Student: The target is a guanylate cyclase-related protein from Archangiaceae: MRTSPLTPPPLAVEPMTRAILFEGLFVHGLPRNERFEAEMREAGFDRDDLLPQYPLKLFRQCLDIACKHFYPGLTVEEGRRRLGQQFVQGFGQTVLGRVVSVSVPLLGPARFLKKFPEHLRFDSSPIVVNAVQVSERQFRMEFRTGVGLSPYFLCGLLEEALRMARVTPVIRVAPTSPISFDLHITW

The starting nanobody is: EVQLQASGGGFVQPGGSLRLSCAASGSTFDIYVVGWFRQAPGKEREFVSAISGDPEGRSYYADSVKGRFTISRDNSKNTVYLQMNSLRAEDTATYYCAPLDFLWRLGEPPYWGQGTQVTVSS

A model of the two together, with the target as the first chain:
């Protein structure tokens, strides 16, 4: 297994992601809602006609649509965090996600975090992620081209995943540039 | 990249037993969780059992095999075993083992390697 270098690639292409990212959240993680689904279709995502892959930027637009419909009283940051938690729950209903729900408790929190960067490899453009273990119960996850994924979505995702590993994490976002951030994780 | 190889399949009568082996070829440094999966013709691949590298060997089983199958691990031999008892026709499948540390990726499909055939018939 290889980890990507921290430096971003020299040429930008439109990042694409597999449908499983959308399916986990928007098909399995959120209830049906006619107005939500109509707005999603206008944006380019139809839960009843999945494409093999989608632009990663569309995922971010879909997060905003979902926040508007399901969490209108929350800030964007809080709403995205809730959506990250819902993603893990919805992903767990897929065949692959059920495997993850077995794997994460068996790995435990530290091994899961060390392996997490490999789970975020996207086809057309790599997101550069590095996992640094600071101490036995403390990690820094470094995201250097994470523009397509919200830091608060990732917080919610990691919170829920780490609860599968039987710990209660505390995750703080530390921006490092307009396109990069660290997540400071303790448990 | 580490490859896992499943072996030990064969033909057995209902109620019989088989022991499958899953061994790493090459270096064996960083696989902590190993899982067994199976796939019958025309069906989706399904999870069977998984085991961690802990000294206690924490394990997990699909409901369909609990009480009949036992997963175990010998870290000195870099090998995971699946003891299958009380076999039924429904257990007929190709069995695969895989490193669960790396199996689930959002951007790439899992790599399965080769499997070993288990056939349970009268």
């Amino acid at each position: 297994m290889r980890t990507s270098p921290l430096t971003p690639p020299p040429l930008a292409v439109e990042p694409m992601t597999r449908a499983i990212l959308f399916e986990g959240l928007f098909v399995h993680g959120l209830p049906r809602n006619e107005r939500f689904e109509a707005e999603m279709r206008e944006a380019g995502f139809d839960r009843d006609d999945l494409l093999p892959q989608y632009p990663l930027k569309l995922f971010r637009q879909c997060l905003d649509i979902a926040c508007k419909h399901f969490y209108p009283g929350l800030t964007v940051e809080e709403g995205r965090r809730r959506l990250g938690q819902q993603f893990v729950q919805g992903f767990g209903q897929t065949v692959l996600g059920r495997v993850v729900s077995v794997s994460v408790p068996l790995l435990g929190p530290a091994r899961f975090l060390k392996k997490f960067p490999e789970h975020l490899r996207f086809d057309s453009s790599p997101i550069v992620v590095n996992a640094v273990q600071v101490s036995e119960r403390q990690f820094r996850m470094e995201f250097r081209t994470g523009v397509g994924l919200s830091p608060y979505f990732l917080c919610g995702l990691l919170e829920e995943a780490l609860r599968m590993a039987r710990v209660t994490p505390v995750i703080r976002v530390a921006p490092t540039s307009p396109i990069s951030f660290d997540l400071h994780i303790t448990w | 990249e580490v490859q896992l190889q499943a072996s030990g399949g064969g033909f057995v009568q209902p109620g019989g037993s088989l022991r499958l082996s899953c061994a790493a070829s090459g270096s064996t440094f960083d696989i902590y969780v190993v899982g067994w999966f199976r796939q019958a013709p025309g069906k989706e691949r399904e999870f069977v059992s998984a085991i961690s590298g802990d000294p206690e060997g924490r394990s997990y089983y699909a409901d369909s095999v609990k009480g009949r199958f036992t997963i175990s691990r010998d870290n000195s031999k870099n090998t995971v075993y699946l003891q299958m008892n009380s076999l039924r026709a429904e257990d007929t499948a190709t069995y695969y083992c895989a490193p669960l540390d790396f199996l689930w990726r959002l951007g790439e499909p899992p790599y399965w390697g080769q499997g070993t055939q288990v056939t349970v018939s009268s």

Tutor: All structures and outcomes here are computed predictions, so real binding may differ.

Student: Numbering each chain sequentially, what do the binder substitutions p.Ser52Asp and p.Arg105Gly do?

Tutor: Ser52 in CDR2 packs against target Leu106, while Arg105 in CDR3 grazes target Glu118 and His119. The variant ranks far worse, with no reliable pose. A charge beside leucine may be costly, or glycine may loosen the loop.

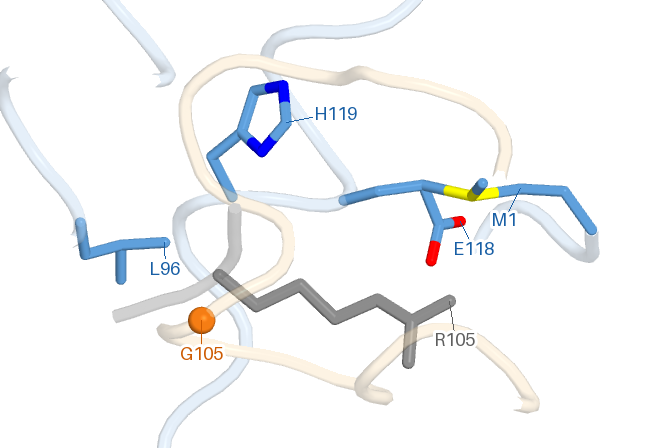
The p.Arg105Gly substitution is overlaid on the earlier pose near target Glu118 and His119, with the old side chain gray, the new orange and target residues blue. The close-ups each come from a single predicted structure, whose polar contacts are dashed; the discussion ignores those that don't recur across predictions.

Student: What about p.Tyr32Val with p.Asp101Glu?

Tutor: Tyr32 in CDR1 rests on target Leu107 and Arg111, hydrogen bonding to the latter. Asp101 in CDR3 forms a salt bridge with target Lys115. This pair ranks worse. Glutamate keeps the bridge and adds a backbone hydrogen bond with target His119. Valine keeps the packing but lacks tyrosine's hydrogen bond, a possible cause.

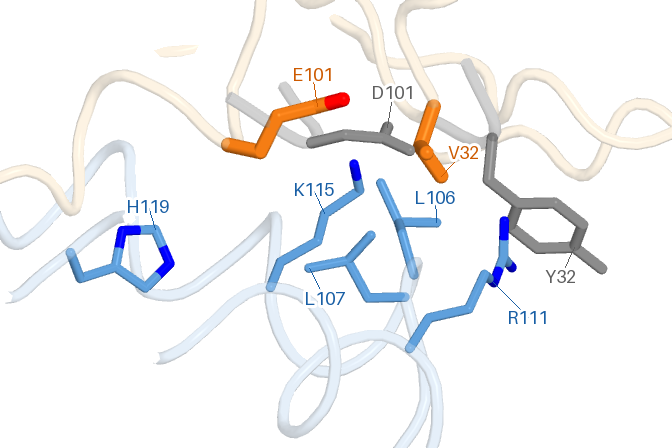
The p.Tyr32Val and p.Asp101Glu substitutions appear with target Leu107, Arg111, Lys115 and His119.

Student: And p.Phe102Leu with p.Trp104Leu?

Tutor: In CDR3, Phe102 brushes target Lys115, and Trp104 lies against target Leu96, Val100 and His119, with a backbone hydrogen bond to that histidine. The result ranks worse. Binder Leu102 makes no lasting contact, and Leu104 loses target Leu96 and the hydrogen bond, though framework Glu44 gains a salt bridge to target Arg98. Leucine may underfill the tryptophan's space.

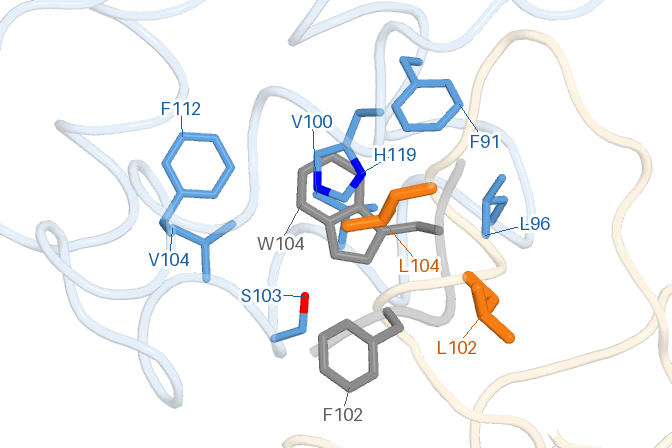
The p.Phe102Leu and p.Trp104Leu substitutions are shown with target Leu96, Val100 and His119.

Student: How does p.Arg58Gln fare?

Tutor: Arg58 in CDR2 hydrogen bonds to the backbone of target Pro105 and Leu106 and packs on that leucine. Glutamine ranks worse. It only skims the leucine, probably being too short to make those bonds.

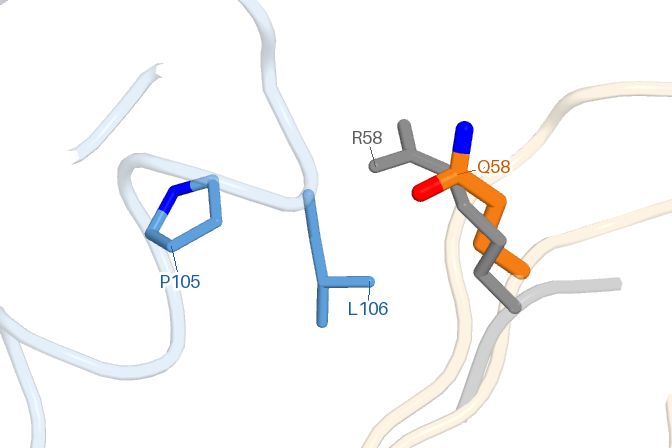
The p.Arg58Gln substitution sits beside target Pro105 and Leu106.

Student: What happens with p.Leu100Phe and p.Gly107Val?

Tutor: In CDR3, Leu100 contacts target Val99 and Ser103, while Gly107 pairs backbone to backbone with target Arg121. Together the substitutions rank far worse, leaving the pose uncertain. The ring could crowd the target helix, or branched valine could disturb the pairing.

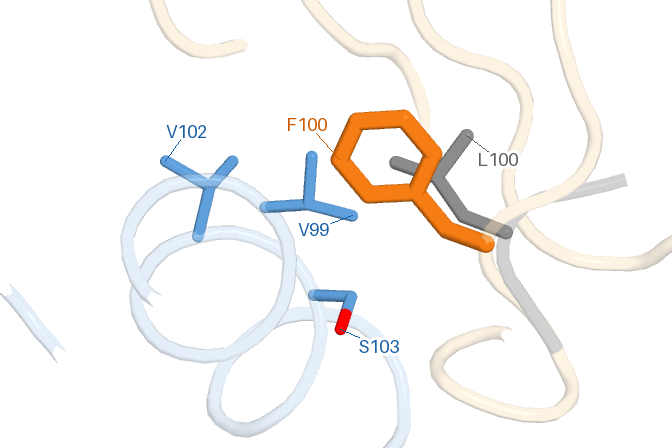
The p.Leu100Phe substitution is drawn with target Val99, Val102 and Ser103.

Student: Suppose we take p.Val33Leu and p.Phe102Tyr?

Tutor: Val33 in CDR1 nestles against target Leu106 and Leu107, and Phe102 just reaches target Lys115. This variant ranks worse. Leucine adds target Ser103, while tyrosine makes only glancing contacts. Binder Ser52 loses its packing, Arg58 its bond to target Pro105, and Asp101 its salt bridge, suggesting that added bulk displaces neighbors.

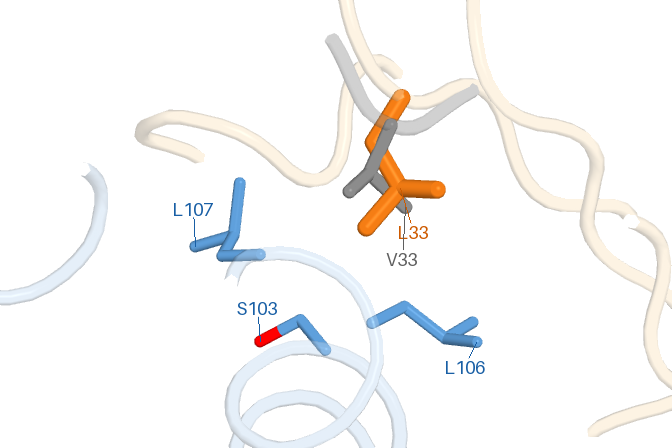
The p.Val33Leu substitution faces target Ser103, Leu106 and Leu107.

Student: What of p.Ile51Gln with p.Ser52Val?

Tutor: Both CDR2 residues meet target Leu106, Ile51 only faintly. The combination ranks far worse and has no dependable pose. Glutamine may disrupt the nanobody's own packing, or position 52 may need to stay small.

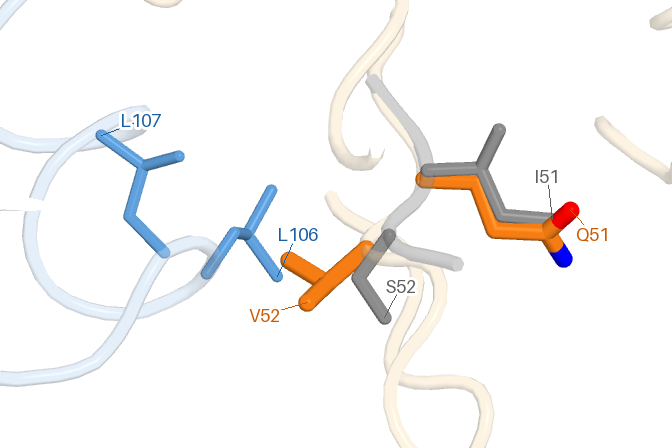
The p.Ile51Gln and p.Ser52Val substitutions are laid onto the earlier pose by target Leu106 and Leu107.

Student: And p.Gly107Glu alone?

Tutor: That replaces the glycine paired with target Arg121's backbone. It ranks about the same and is not kept. The pose shifts, and glutamate lies against target Leu96. Binder Leu103 and Leu106 gain hydrophobic contacts, while Trp104 leaves target Val100 and the backbone pairings with target His119 and Arg121 disappear. Gains and losses seem to cancel.

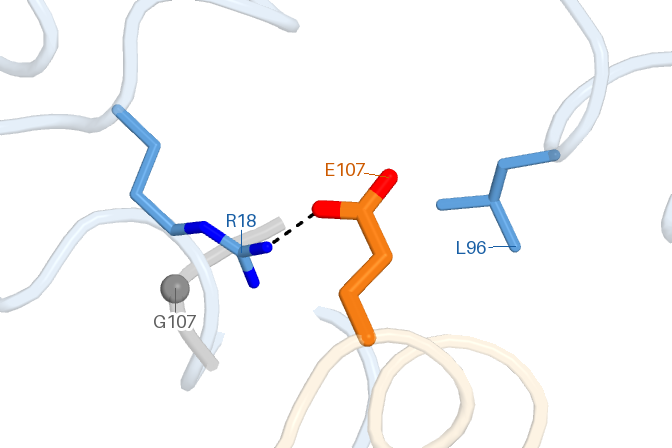
The p.Gly107Glu substitution appears near target Arg18 and Leu96, with the old binder laid onto the new pose.

Student: How about p.Val33Met and p.Trp104Ser?

Tutor: Val33 touches target Leu106 and Leu107, and Trp104 spans target Leu96, Val100 and His119. These rank far worse, with no trustworthy pose. Serine probably leaves a hydrophobic gap, though methionine may also fit poorly.

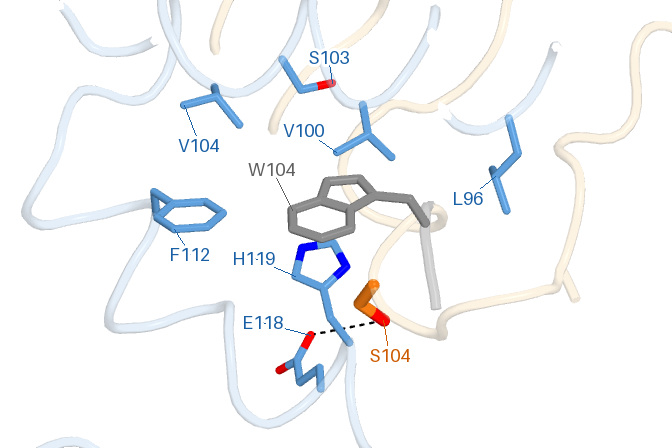
The p.Trp104Ser substitution is shown among target Leu96, Val100 and His119.

Student: What do p.Tyr32Glu and p.Leu106Pro give?

Tutor: Tyr32 contacts target Leu107 and Arg111. The binder's Leu106, in CDR3, packs against target Leu21 and pairs with target His119's backbone. The variant ranks far worse, and its placement is unresolved. Proline lacks the amide hydrogen used in backbone pairing and glutamate lacks tyrosine's ring, so either could be responsible.

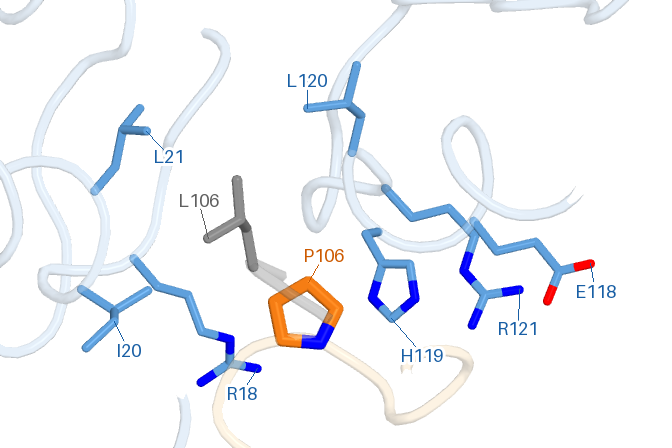
The binder's p.Leu106Pro substitution appears with target Leu21, His119 and Leu120.

Student: And p.Leu100Phe with p.Phe102Ser?

Tutor: Leu100 sits on target Val99 and Ser103, with Phe102 at the fringe of target Lys115. This ranks worse, without a convincing pose. Both variants carrying Phe100 lose ground, hinting at crowding, but neither isolates it.

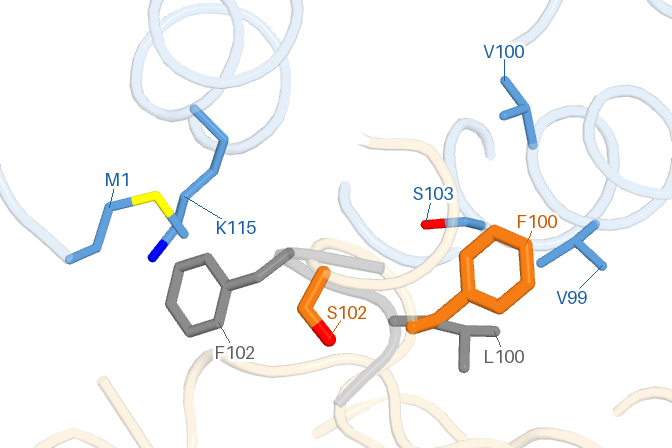
The p.Leu100Phe and p.Phe102Ser substitutions are overlaid on the earlier pose near target Val99, Ser103 and Lys115.

Student: What does p.Phe102His do?

Tutor: Phe102 has only that light contact with target Lys115. Histidine ranks better and enters the working design. It hydrogen bonds to target Lys115 and Glu118. Binder Arg105 also gains packing on target Arg121, and framework Trp112 on target Val99, while Leu100 leaves target Ser103. The ring nitrogens apparently suit this charged patch in a way that leucine, serine and tyrosine may not.

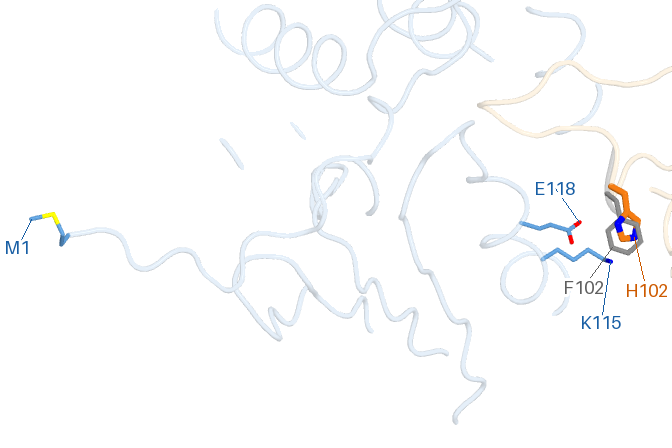
The p.Phe102His substitution is drawn with target Lys115 and Glu118.

Student: How does p.Val33Ala compare with that working design?

Tutor: Val33 now touches target Ser103, Leu106 and Leu107. Alanine ranks far worse, and no clear pose emerges. It likely leaves a cavity. With leucine and methionine also in poorer variants, valine's size looks well matched.

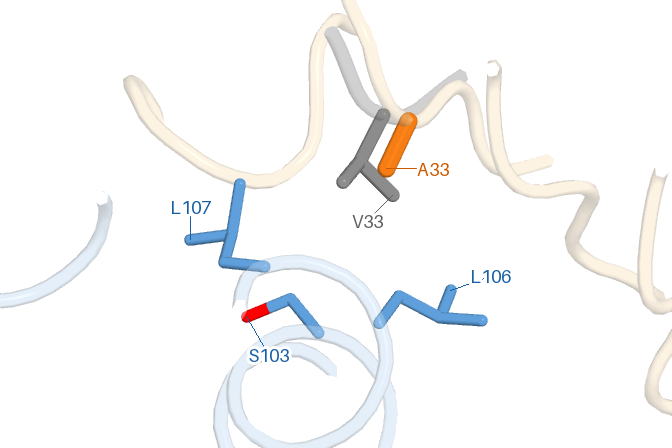
The p.Val33Ala substitution lies opposite target Ser103, Leu106 and Leu107.

Student: What about p.Ser52Arg and p.Gly107Arg?

Tutor: Ser52 abuts target Leu106, and Gly107 binds target Arg121's backbone. The pair ranks far worse, lacking a reliable pose. Position 52 may have no room, or the binder's new Arg107 may be repelled by target Arg18 and Arg121.

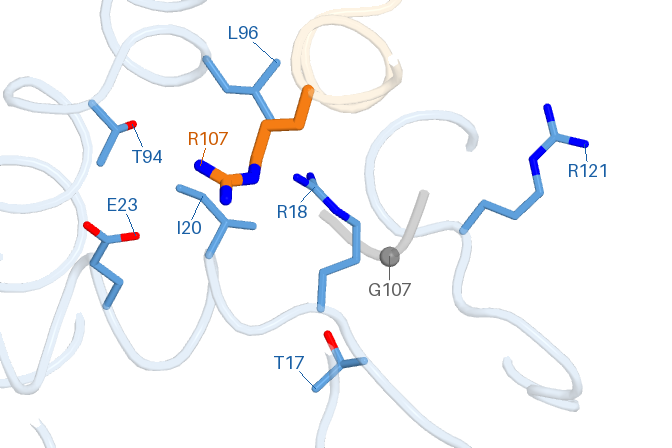
The p.Gly107Arg substitution is laid onto the earlier pose near target Arg18 and Arg121.

Student: And p.Leu103Gln?

Tutor: Leu103 in CDR3 packs against target Val99. With glutamine, the design ranks far worse. The new side chain merely brushes target Leu96, and binder His102 loses its bond to target Glu118. A polar amide probably suits this hydrophobic helix face poorly.

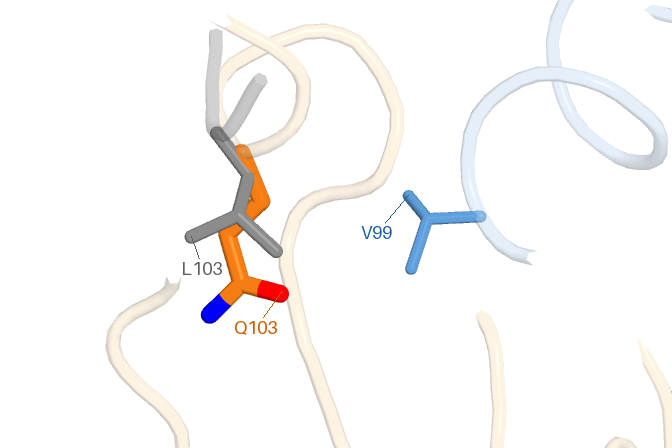
The p.Leu103Gln substitution is shown with target Val99.

Student: What comes of p.Arg58Lys with p.Arg105Thr?

Tutor: Arg58 bonds to the backbone of target Pro105 and Leu106. Arg105 now forms a salt bridge and a hydrogen bond with target Glu118, but lies close to the like charge of target Arg121. This variant ranks better and becomes the working design. Thr105 packs on target His119 and Arg121, and binder Leu106 gains backbone pairing with target Arg18 while leaving target Phe91. Lys58, like glutamine earlier, hardly contacts the target. Relief of repulsion at 105 is plausible, but neither substitution is isolated.

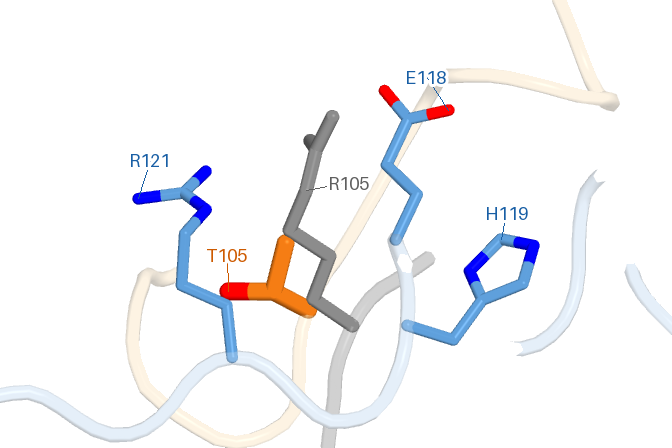
The p.Arg105Thr substitution appears with target Glu118, His119 and Arg121.

Student: How does the binder's p.Leu106Phe fare?

Tutor: That leucine pairs with the backbone of target Arg18 and His119 and packs on target Leu120 and Phe122. Phenylalanine ranks about level, so leucine stays. The ring keeps those contacts and reaches target Leu21 and Phe87, and a backbone hydrogen bond to target Thr17 appears. The contacts don't explain why this brings no gain.

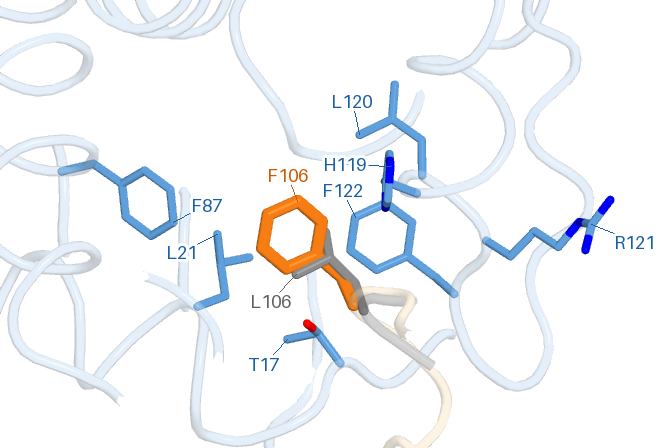
The binder's p.Leu106Phe substitution sits among target Leu21, Phe87, Leu120 and Phe122.

Student: And p.Ser59Trp?

Tutor: Ser59 in CDR2 scarcely meets target Leu106. The ranking is essentially unchanged, and serine remains. Binder Thr105 gains a backbone hydrogen bond with target Arg18, but tryptophan itself still only grazes the leucine, so it probably points away.

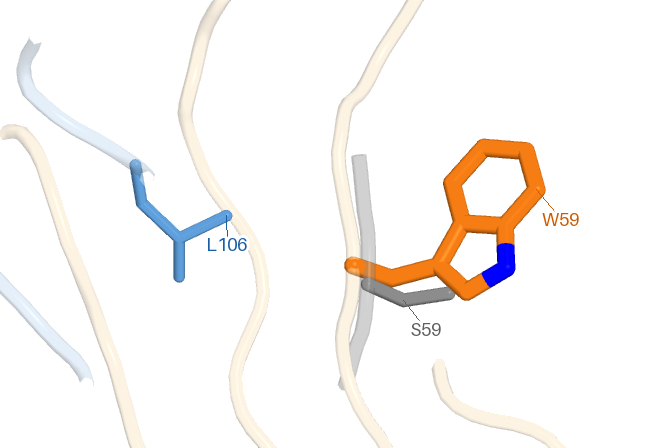
The p.Ser59Trp substitution is drawn near target Leu106.

Student: Which design is best overall?

Tutor: The one carrying p.Arg58Lys, p.Phe102His and p.Arg105Thr ranks far better than the start, with a moderately confident predicted interface. Its sequence is: EVQLQASGGGFVQPGGSLRLSCAASGSTFDIYVVGWFRQAPGKEREFVSAISGDPEGKSYYADSVKGRFTISRDNSKNTVYLQMNSLRAEDTATYYCAPLDHLWTLGEPPYWGQGTQVTVSS

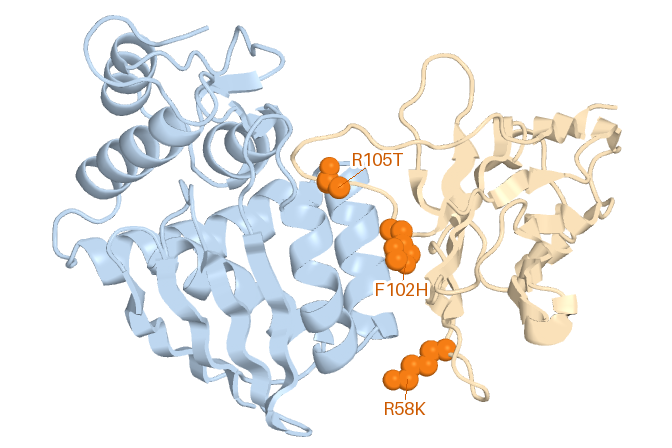
The final complex shows the target in pale blue, the binder in pale orange and the changed side chains as orange spheres.

Student: What does this target want from a binder?

Tutor: The predictions favor hydrophobic cover for the target surface from Leu96 to Leu107, supplied by binder Val33, Leu100, Leu103 and the large Trp104, helped by framework Phe37, Phe47 and Trp112. At the charged edge, they favor polar partners: binder Tyr32 for target Arg111, Asp101 for target Lys115, and His102 for target Lys115 and Glu118. Binder positions 106 and 107 supply backbone pairing with target Arg18, His119 and Arg121, with leucine or phenylalanine suiting 106.

The clearest things to avoid are shrinking binder Val33, making Leu103 polar, and glutamine at 58. Paired substitutions suggest, less firmly, keeping 52 small and 104 large, and avoiding a ring at 100, proline at 106 and positive charge beside target Arg121.